# Shaping a nanobody against a NifB/NifX family protein

An aspartate on an exposed helix stood out at this binding site, with a glutamate nearby and a hydrophobic patch alongside. The target was a NifB/NifX family molybdenum-iron cluster-binding protein from an uncultured Cohaesibacter species. All structures and binding outcomes here were computed, with no experiment behind them.

Target sequence: MKIAISTTGNDLSAPVEPKFGRTPYFLIFDTETNTFELIENTMREATGGAGIKAAETIVKRKAQCVITGDCGPKALHALKRSGIKILSAKDVLVSEAIDLCHSNALIEL

Starting nanobody: EVQLVESGGGVVQPGGSLRLSCVASRIGYRLLYMAWYRQTPGNQRDWLATIIASDITIYADSVKGRFTVSRDNAKNTVYLQMNSLRPEDTALYYCRDDRRDYWGQGTLVTVSS

Predicted complex (target, then binder):
Amino acid sequence: MKIAISTTGNDLSAPVEPKFGRTPYFLIFDTETNTFELIENTMREATGGAGIKAAETIVKRKAQCVITGDCGPKALHALKRSGIKILSAKDVLVSEAIDLCHSNALIEL
Amino acid sequence: EVQLVESGGGVVQPGGSLRLSCVASRIGYRLLYMAWYRQTPGNQRDWLATIIASDITIYADSVKGRFTVSRDNAKNTVYLQMNSLRPEDTALYYCRDDRRDYWGQGTLVTVSS
Repeated sequence: MKIAISTTGNDLSAPVEPKFGRTPYFLIFDTETNTFELIENTMREATGGAGIKAAETIVKRKAQCVITGDCGPKALHALKRSGIKILSAKDVLVSEAIDLCHSNALIEL
Repeated sequence: EVQLVESGGGVVQPGGSLRLSCVASRIGYRLLYMAWYRQTPGNQRDWLATIIASDITIYADSVKGRFTVSRDNAKNTVYLQMNSLRPEDTALYYCRDDRRDYWGQGTLVTVSS
């Protein structure tokens, strides 16, 4: 399963970014191989549609789940329409979020 | 104040192995979200490996298959087993507590003929 995690940095020690559409990076974690890919969110500075474009990026990368702090209603609907689960993690590192997701301790949005 | 202390560095020939250890100075301090980094002069620290509370381990591509991170809860120690060492692995090696952003002072590994 691939999990997309919004984050401010480039490794697992970085915090989860609260804002889905404005996050600098998405970390795509593969739970089957315990590997990750880092994607820069090039549309984060868009004057409109940043969340929708971020959602399109997640769908293209075939993630089945998103971990973020918050997600705007348009992005949320786009992700749900694509069958992607959205989980909330606040005030944690990417590494902590992976661990919490593994234990089913995150709240679905 | 908690200090992280790395040990186990040294001089080894190419193809050799070393095991690094990381311990916390405070009794009872738990090493839950721990990572290994390395640094060469004039460069930023490079992430190598992470171990999280559930014992999931994640590796940088440059060390995958050669390095293994592990934790021994009875000894409250995190290890980095380094195999098939190469001259480019020569660096100062650090452990880090990701949650607290604590770093050790590092242990030097030199791989040379």

Numbering runs sequentially along each chain, without an antibody scheme. In the starting model, that aspartate, target Asp99, hydrogen-bonded to binder Tyr33 in CDR1 and Ser54 in CDR2. Binder Ile58 covered the patch around target Leu12, Phe29 and Phe36, while Arg99 in CDR3 formed a salt bridge with target Glu96. This nanobody served as the first lead.

## 1. I56W + R96K + R99H

Following I56W + R96K + R99H, the target was predicted to be bound far worse than by the current lead. Binder Ile56 had rested against target His102, Arg96 had hydrogen-bonded to target Ser13, and Arg99 had paired with target Glu96. No reliable complex emerged, and no single change could be blamed.

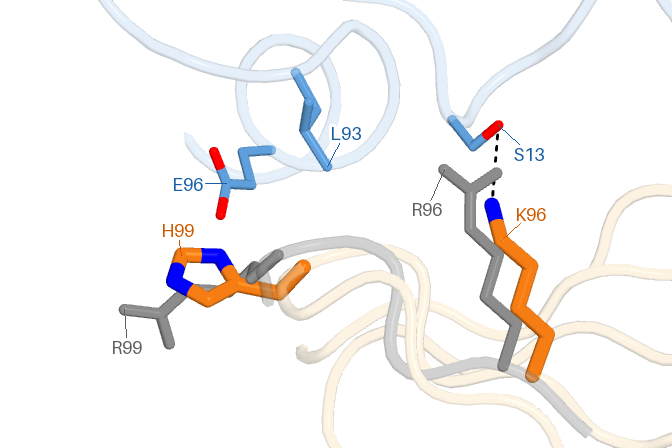
R99H and R96K near target Ser13, Leu93 and Glu96, with old side chains gray, new ones orange and target residues blue. In every panel, a dashed line is a polar contact in that particular model; the text counts only contacts that most of the models share.

## 2. I56L

I56L diminished predicted affinity. Where isoleucine had packed against target His102, leucine only grazed it and its neighbors. Binder Trp47 gained contact with target Asp11, but Ser54 lost its backbone hydrogen bond to target Asp99 and Ile58 left target Asn34. Moving a branch point apparently disturbed the surrounding CDR2 contacts.

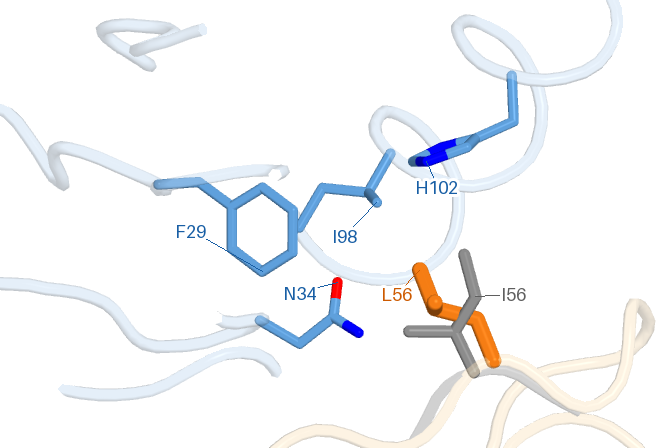
I56L beside target Phe29, Asn34, Ile98 and His102.

## 3. R99D

R99D was predicted to be strongly unfavorable for binding. The model no longer placed the nanobody with confidence. Reversing the charge removed the salt-bridge partner of target Glu96 and probably introduced repulsion.

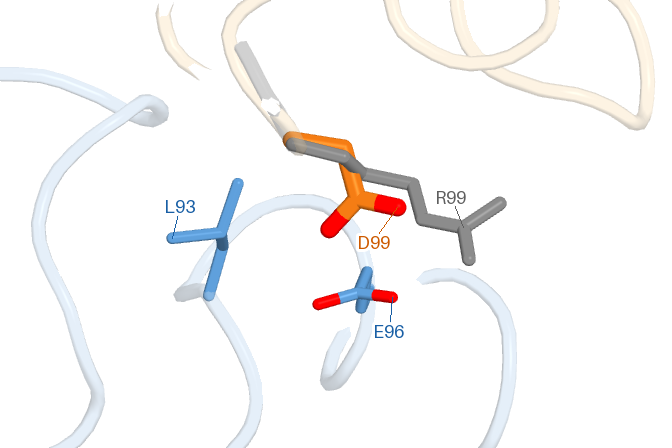
R99D laid onto the earlier pose, near target Leu93 and Glu96.

## 4. I52K + A53H + R99F

With I52K + A53H + R99F, predicted binding fell far below the current lead's. Binder Ile52 had packed against target Ser95 and Asp99, with Ala53 at the fringe. The design put a charge into that contact and removed the Glu96 salt bridge; either might explain why no dependable pose remained.

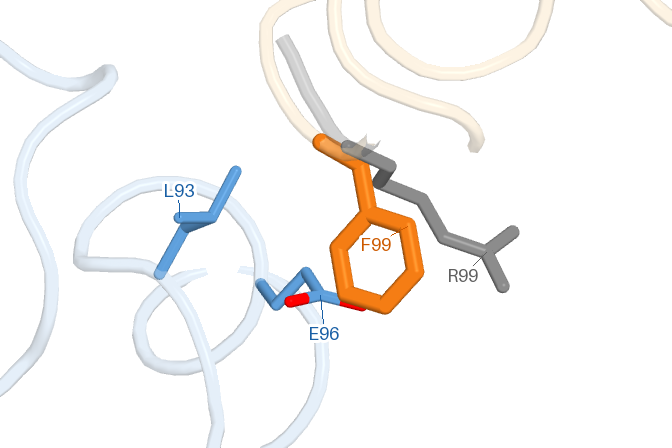
R99F laid onto the earlier pose, near target Leu93 and Glu96.

## 5. I56R

I56R sharply reduced predicted affinity. The binding pose became uncertain, suggesting that a long, charged side chain was a poor substitute for compact isoleucine against target His102.

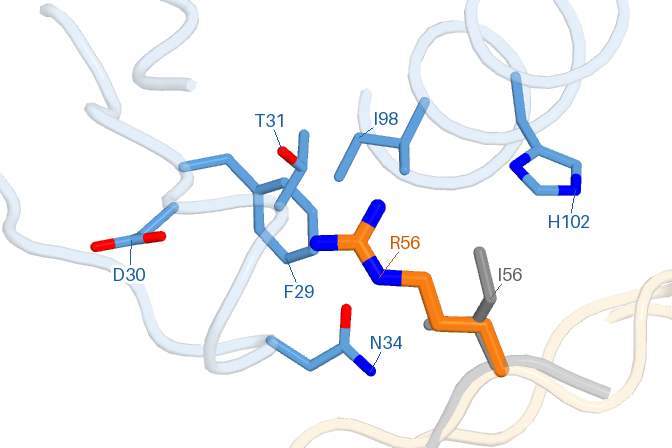
I56R laid onto the earlier pose, among target Phe29, Asp30, Thr31, Asn34, Ile98 and His102.

## 6. I52R

I52R was also computed to be highly unfavorable, yielding no credible complex. Nearby target Asp99 might seem to invite a positive charge, but isoleucine had lain against the helix, where arginine may have been too costly to strip of water.

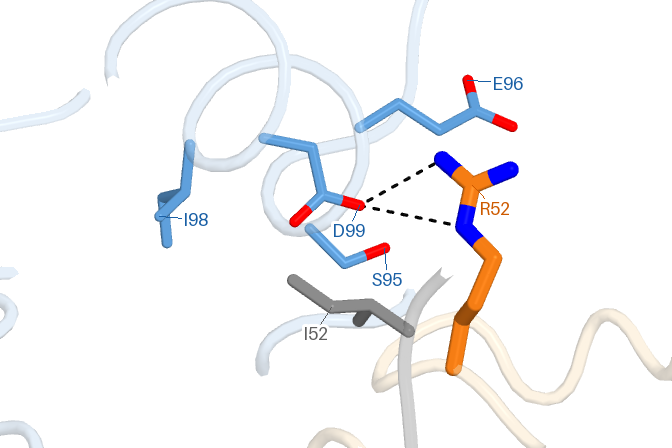
I52R beside target Ser95, Glu96, Ile98 and Asp99.

## 7. I52F

Following I52F, the target was expected to be bound better, and this design became the current lead. Phenylalanine kept the contacts with target Ser95 and Asp99 and also reached Leu12 and Ile98. The larger nonpolar side chain plausibly filled space that isoleucine had left empty.

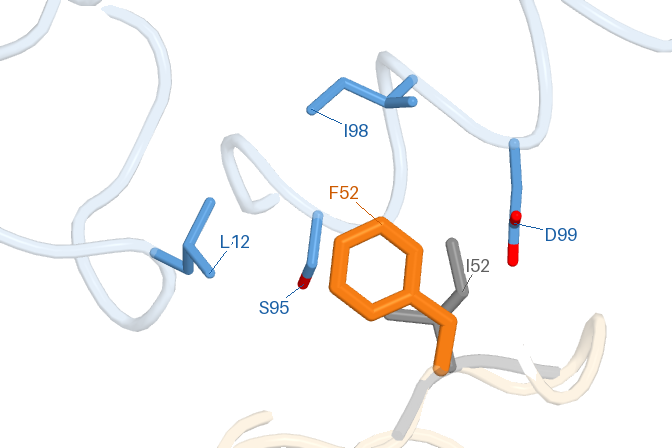
I52F against target Leu12, Ser95, Ile98 and Asp99.

## 8. A53V

A53V lowered predicted affinity relative to the current lead. Alanine and valine both merely brushed target Asp99, so the contacts did not explain the decline.

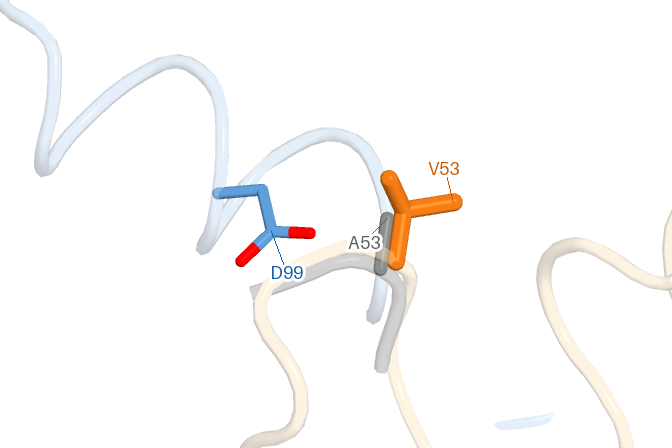
A53V near target Asp99.

## 9. T50L + A53R + I56L

T50L + A53R + I56L was favorable for predicted binding, and all three changes were carried forward. Binder Leu50 packed against target Leu12, which threonine had only skimmed in the preceding lead, while Arg53 and Leu56 stayed peripheral. Target Ser13 switched its hydrogen bond from binder Tyr37 to Trp47. The leucine pairing was a plausible source of the gain, but this design could not isolate it.

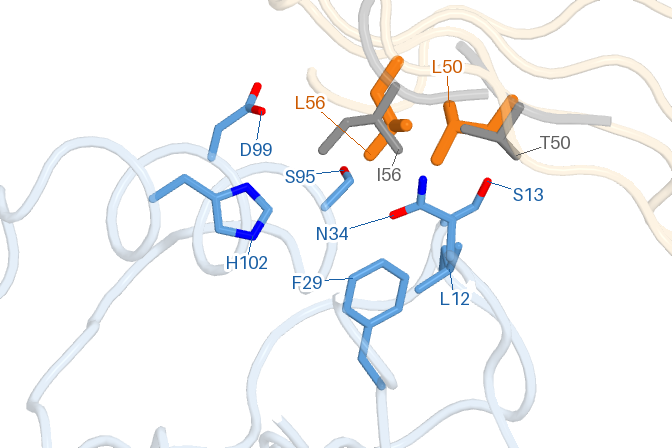
T50L and I56L among target Leu12, Ser13, Phe29, Asn34, Ser95, Asp99 and His102.

## 10. Y33T + L50R + F52A

After Y33T + L50R + F52A, the target was predicted to be bound much more weakly, with no trustworthy pose. Two aromatic rings that had covered the target helix were removed, and a charge replaced the leucine facing target Leu12. Any of these could have been damaging.

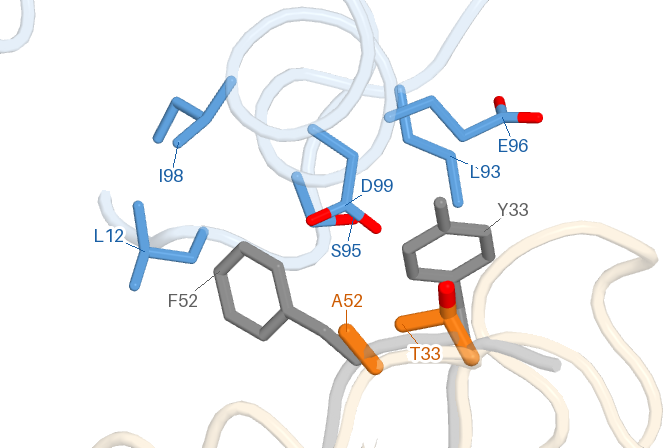
Y33T and F52A laid onto the earlier pose, near target Leu12, Leu93, Ser95, Glu96, Ile98 and Asp99.

## 11. L50M

L50M greatly diminished predicted affinity. Methionine still met target Leu12 and added Ser95, while binder Tyr33 lost contact with target Leu93. These modest differences hardly accounted for the drop, though branched leucine may have fitted better than a flexible chain.

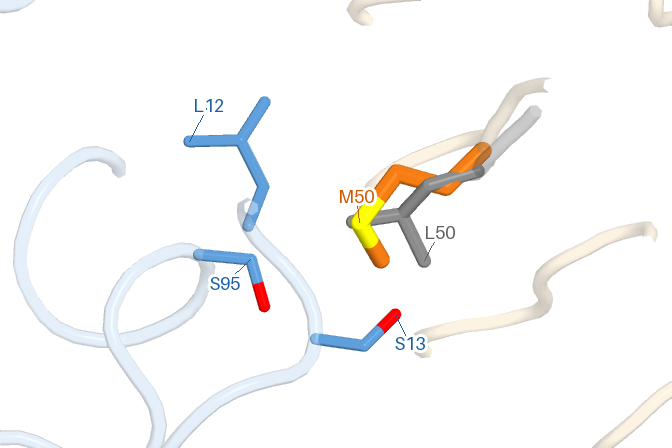
L50M near target Leu12, Ser13 and Ser95.

## 12. F52Y + R53Y + I58D

F52Y + R53Y + I58D was predicted to be very unfavorable, and the pose could not be established. The tyrosines replaced a well-packed phenylalanine and a peripheral arginine. Aspartate at binder position 58, facing target Leu12, Phe29 and Phe36, was the likeliest mismatch, although it was not tested alone.

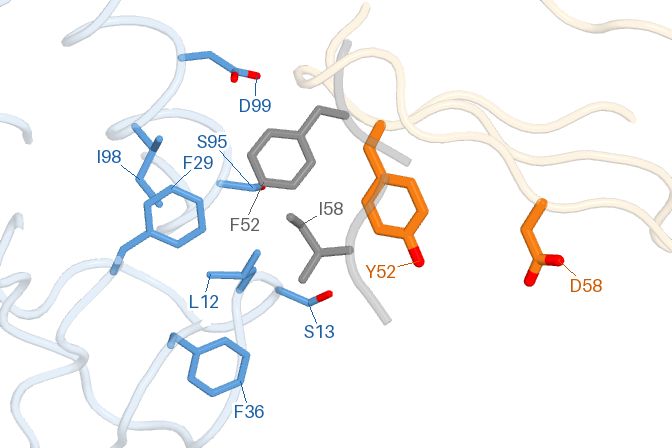
F52Y and I58D among target Leu12, Ser13, Phe29, Phe36, Ser95, Ile98 and Asp99.

## 13. Y33F

Following Y33F, modelled binding was far worse than the current lead's. The ring still lay on the helix, but without the hydroxyl it could not hydrogen-bond to target Asp99, and binder Ser54 lost its bonds to that residue too. A new salt bridge from binder Arg53 to the same aspartate did not compensate. The hydroxyl apparently helped organize this polar network.

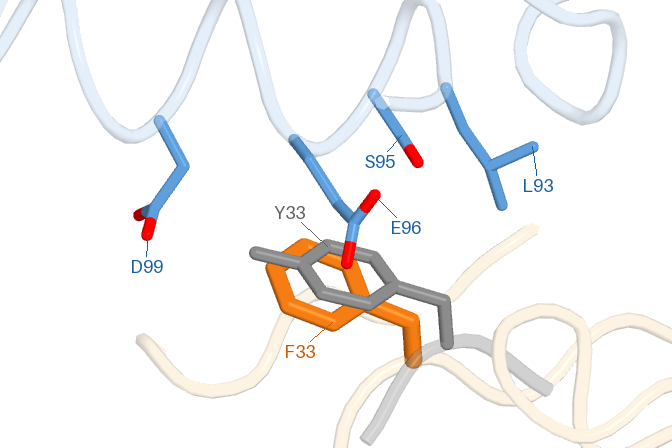
Y33F against target Leu93, Ser95, Glu96 and Asp99.

## 14. L50T + F52T + T57M

L50T + F52T + T57M cut predicted affinity severely. Binder Thr50 made only glancing contact with target Leu12, Thr52 traded broad packing for a hydrogen bond to target Asp99, and Met57 just reached target Asn34. The nanobody shifted, perhaps because the smaller side chains no longer supported it.

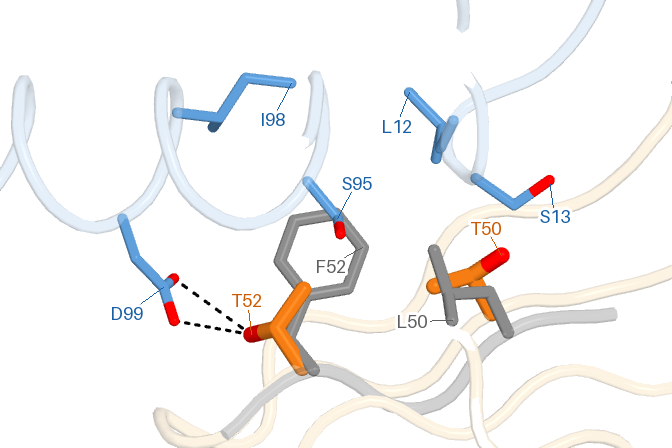
F52T and L50T near target Leu12, Ser13, Ser95, Ile98 and Asp99.

## 15. D98H

D98H was computed to be strongly unfavorable. In CDR3, histidine packed against target Leu12 and Ser13 but lacked the aspartate's hydrogen bond to Ser13. Binder Trp47 also lost its bond to that serine and its contact with target Asp11, suggesting that the ring unsettled recognition of this loop.

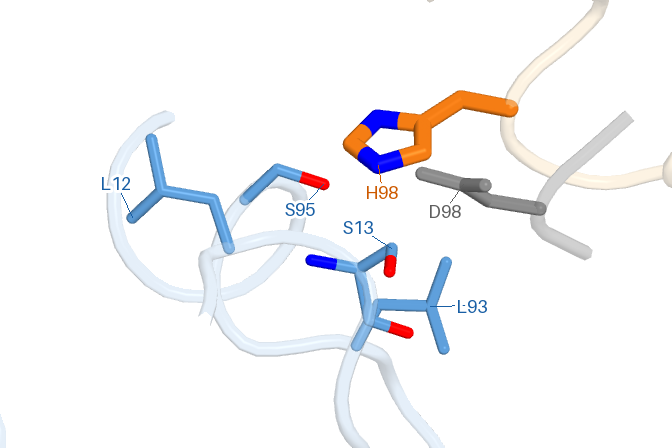
D98H near target Leu12, Ser13, Leu93 and Ser95.

## 16. F52M

With F52M, the target was predicted to be bound better, making this design the current lead. Methionine retained target Ser95, Ile98 and Asp99 but gave up Leu12, and binder Tyr33 lost target Leu93. The contacts did not explain the gain; a flexible chain may simply have conformed better to the helix.

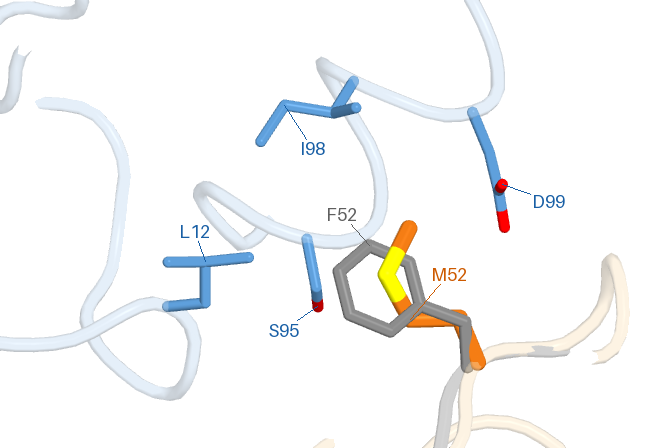
F52M beside target Leu12, Ser95, Ile98 and Asp99.

## 17. Y33E + L56I + I58V

Y33E + L56I + I58V reduced predicted affinity. Binder Glu33 hydrogen-bonded to target Ser95 but abandoned Asp99 and brought a like charge close to target Glu96. Binder Ile56 kept leucine's contact with target Asn34, which the shorter Val58 no longer reached. Repulsion and lost packing may both have contributed.

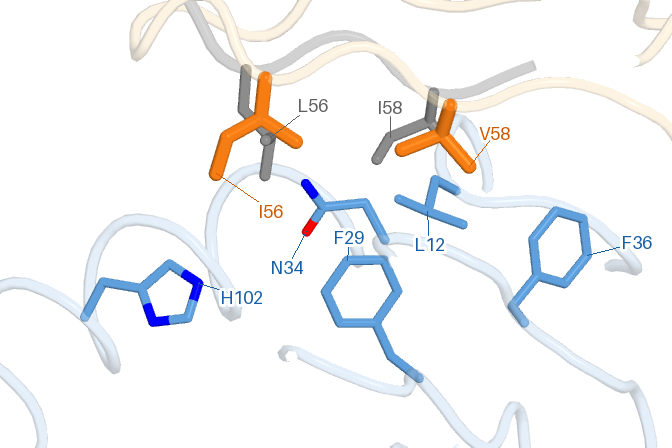
I58V and L56I near target Leu12, Phe29, Asn34, Phe36 and His102.

## What the target wants

Design 16 was the best overall. It carried T50L + I52M + A53R + I56L, had a confidently modelled interface, and was predicted to bind far better than the starting nanobody.

Final nanobody: EVQLVESGGGVVQPGGSLRLSCVASRIGYRLLYMAWYRQTPGNQRDWLALIMRSDLTIYADSVKGRFTVSRDNAKNTVYLQMNSLRPEDTALYYCRDDRRDYWGQGTLVTVSS

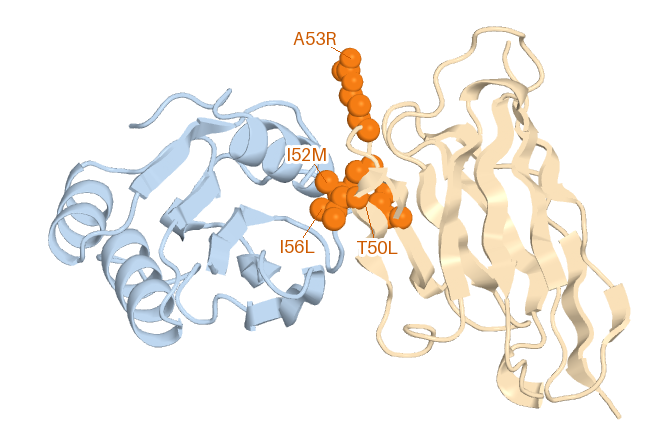
The final complex, with the target pale blue, the binder pale orange and side chains that differ from the start as orange spheres.

The predictions favored a nonpolar CDR2 center: leucine at binder position 50 against target Leu12, methionine or phenylalanine at 52 against the helix, and isoleucine at 58 over target Phe29 and Phe36. Position 56 suited isoleucine or leucine, with leucine succeeding only alongside other changes.

Around that center, they favored specific polar partners: binder Tyr33, with its hydroxyl, and Ser54 for target Asp99; binder Asp98 and Trp47 for target Ser13; and binder Arg99 for target Glu96. They argued against charges in the nonpolar center, acidic side chains facing Glu96, and trading these hydrogen bonds for extra packing.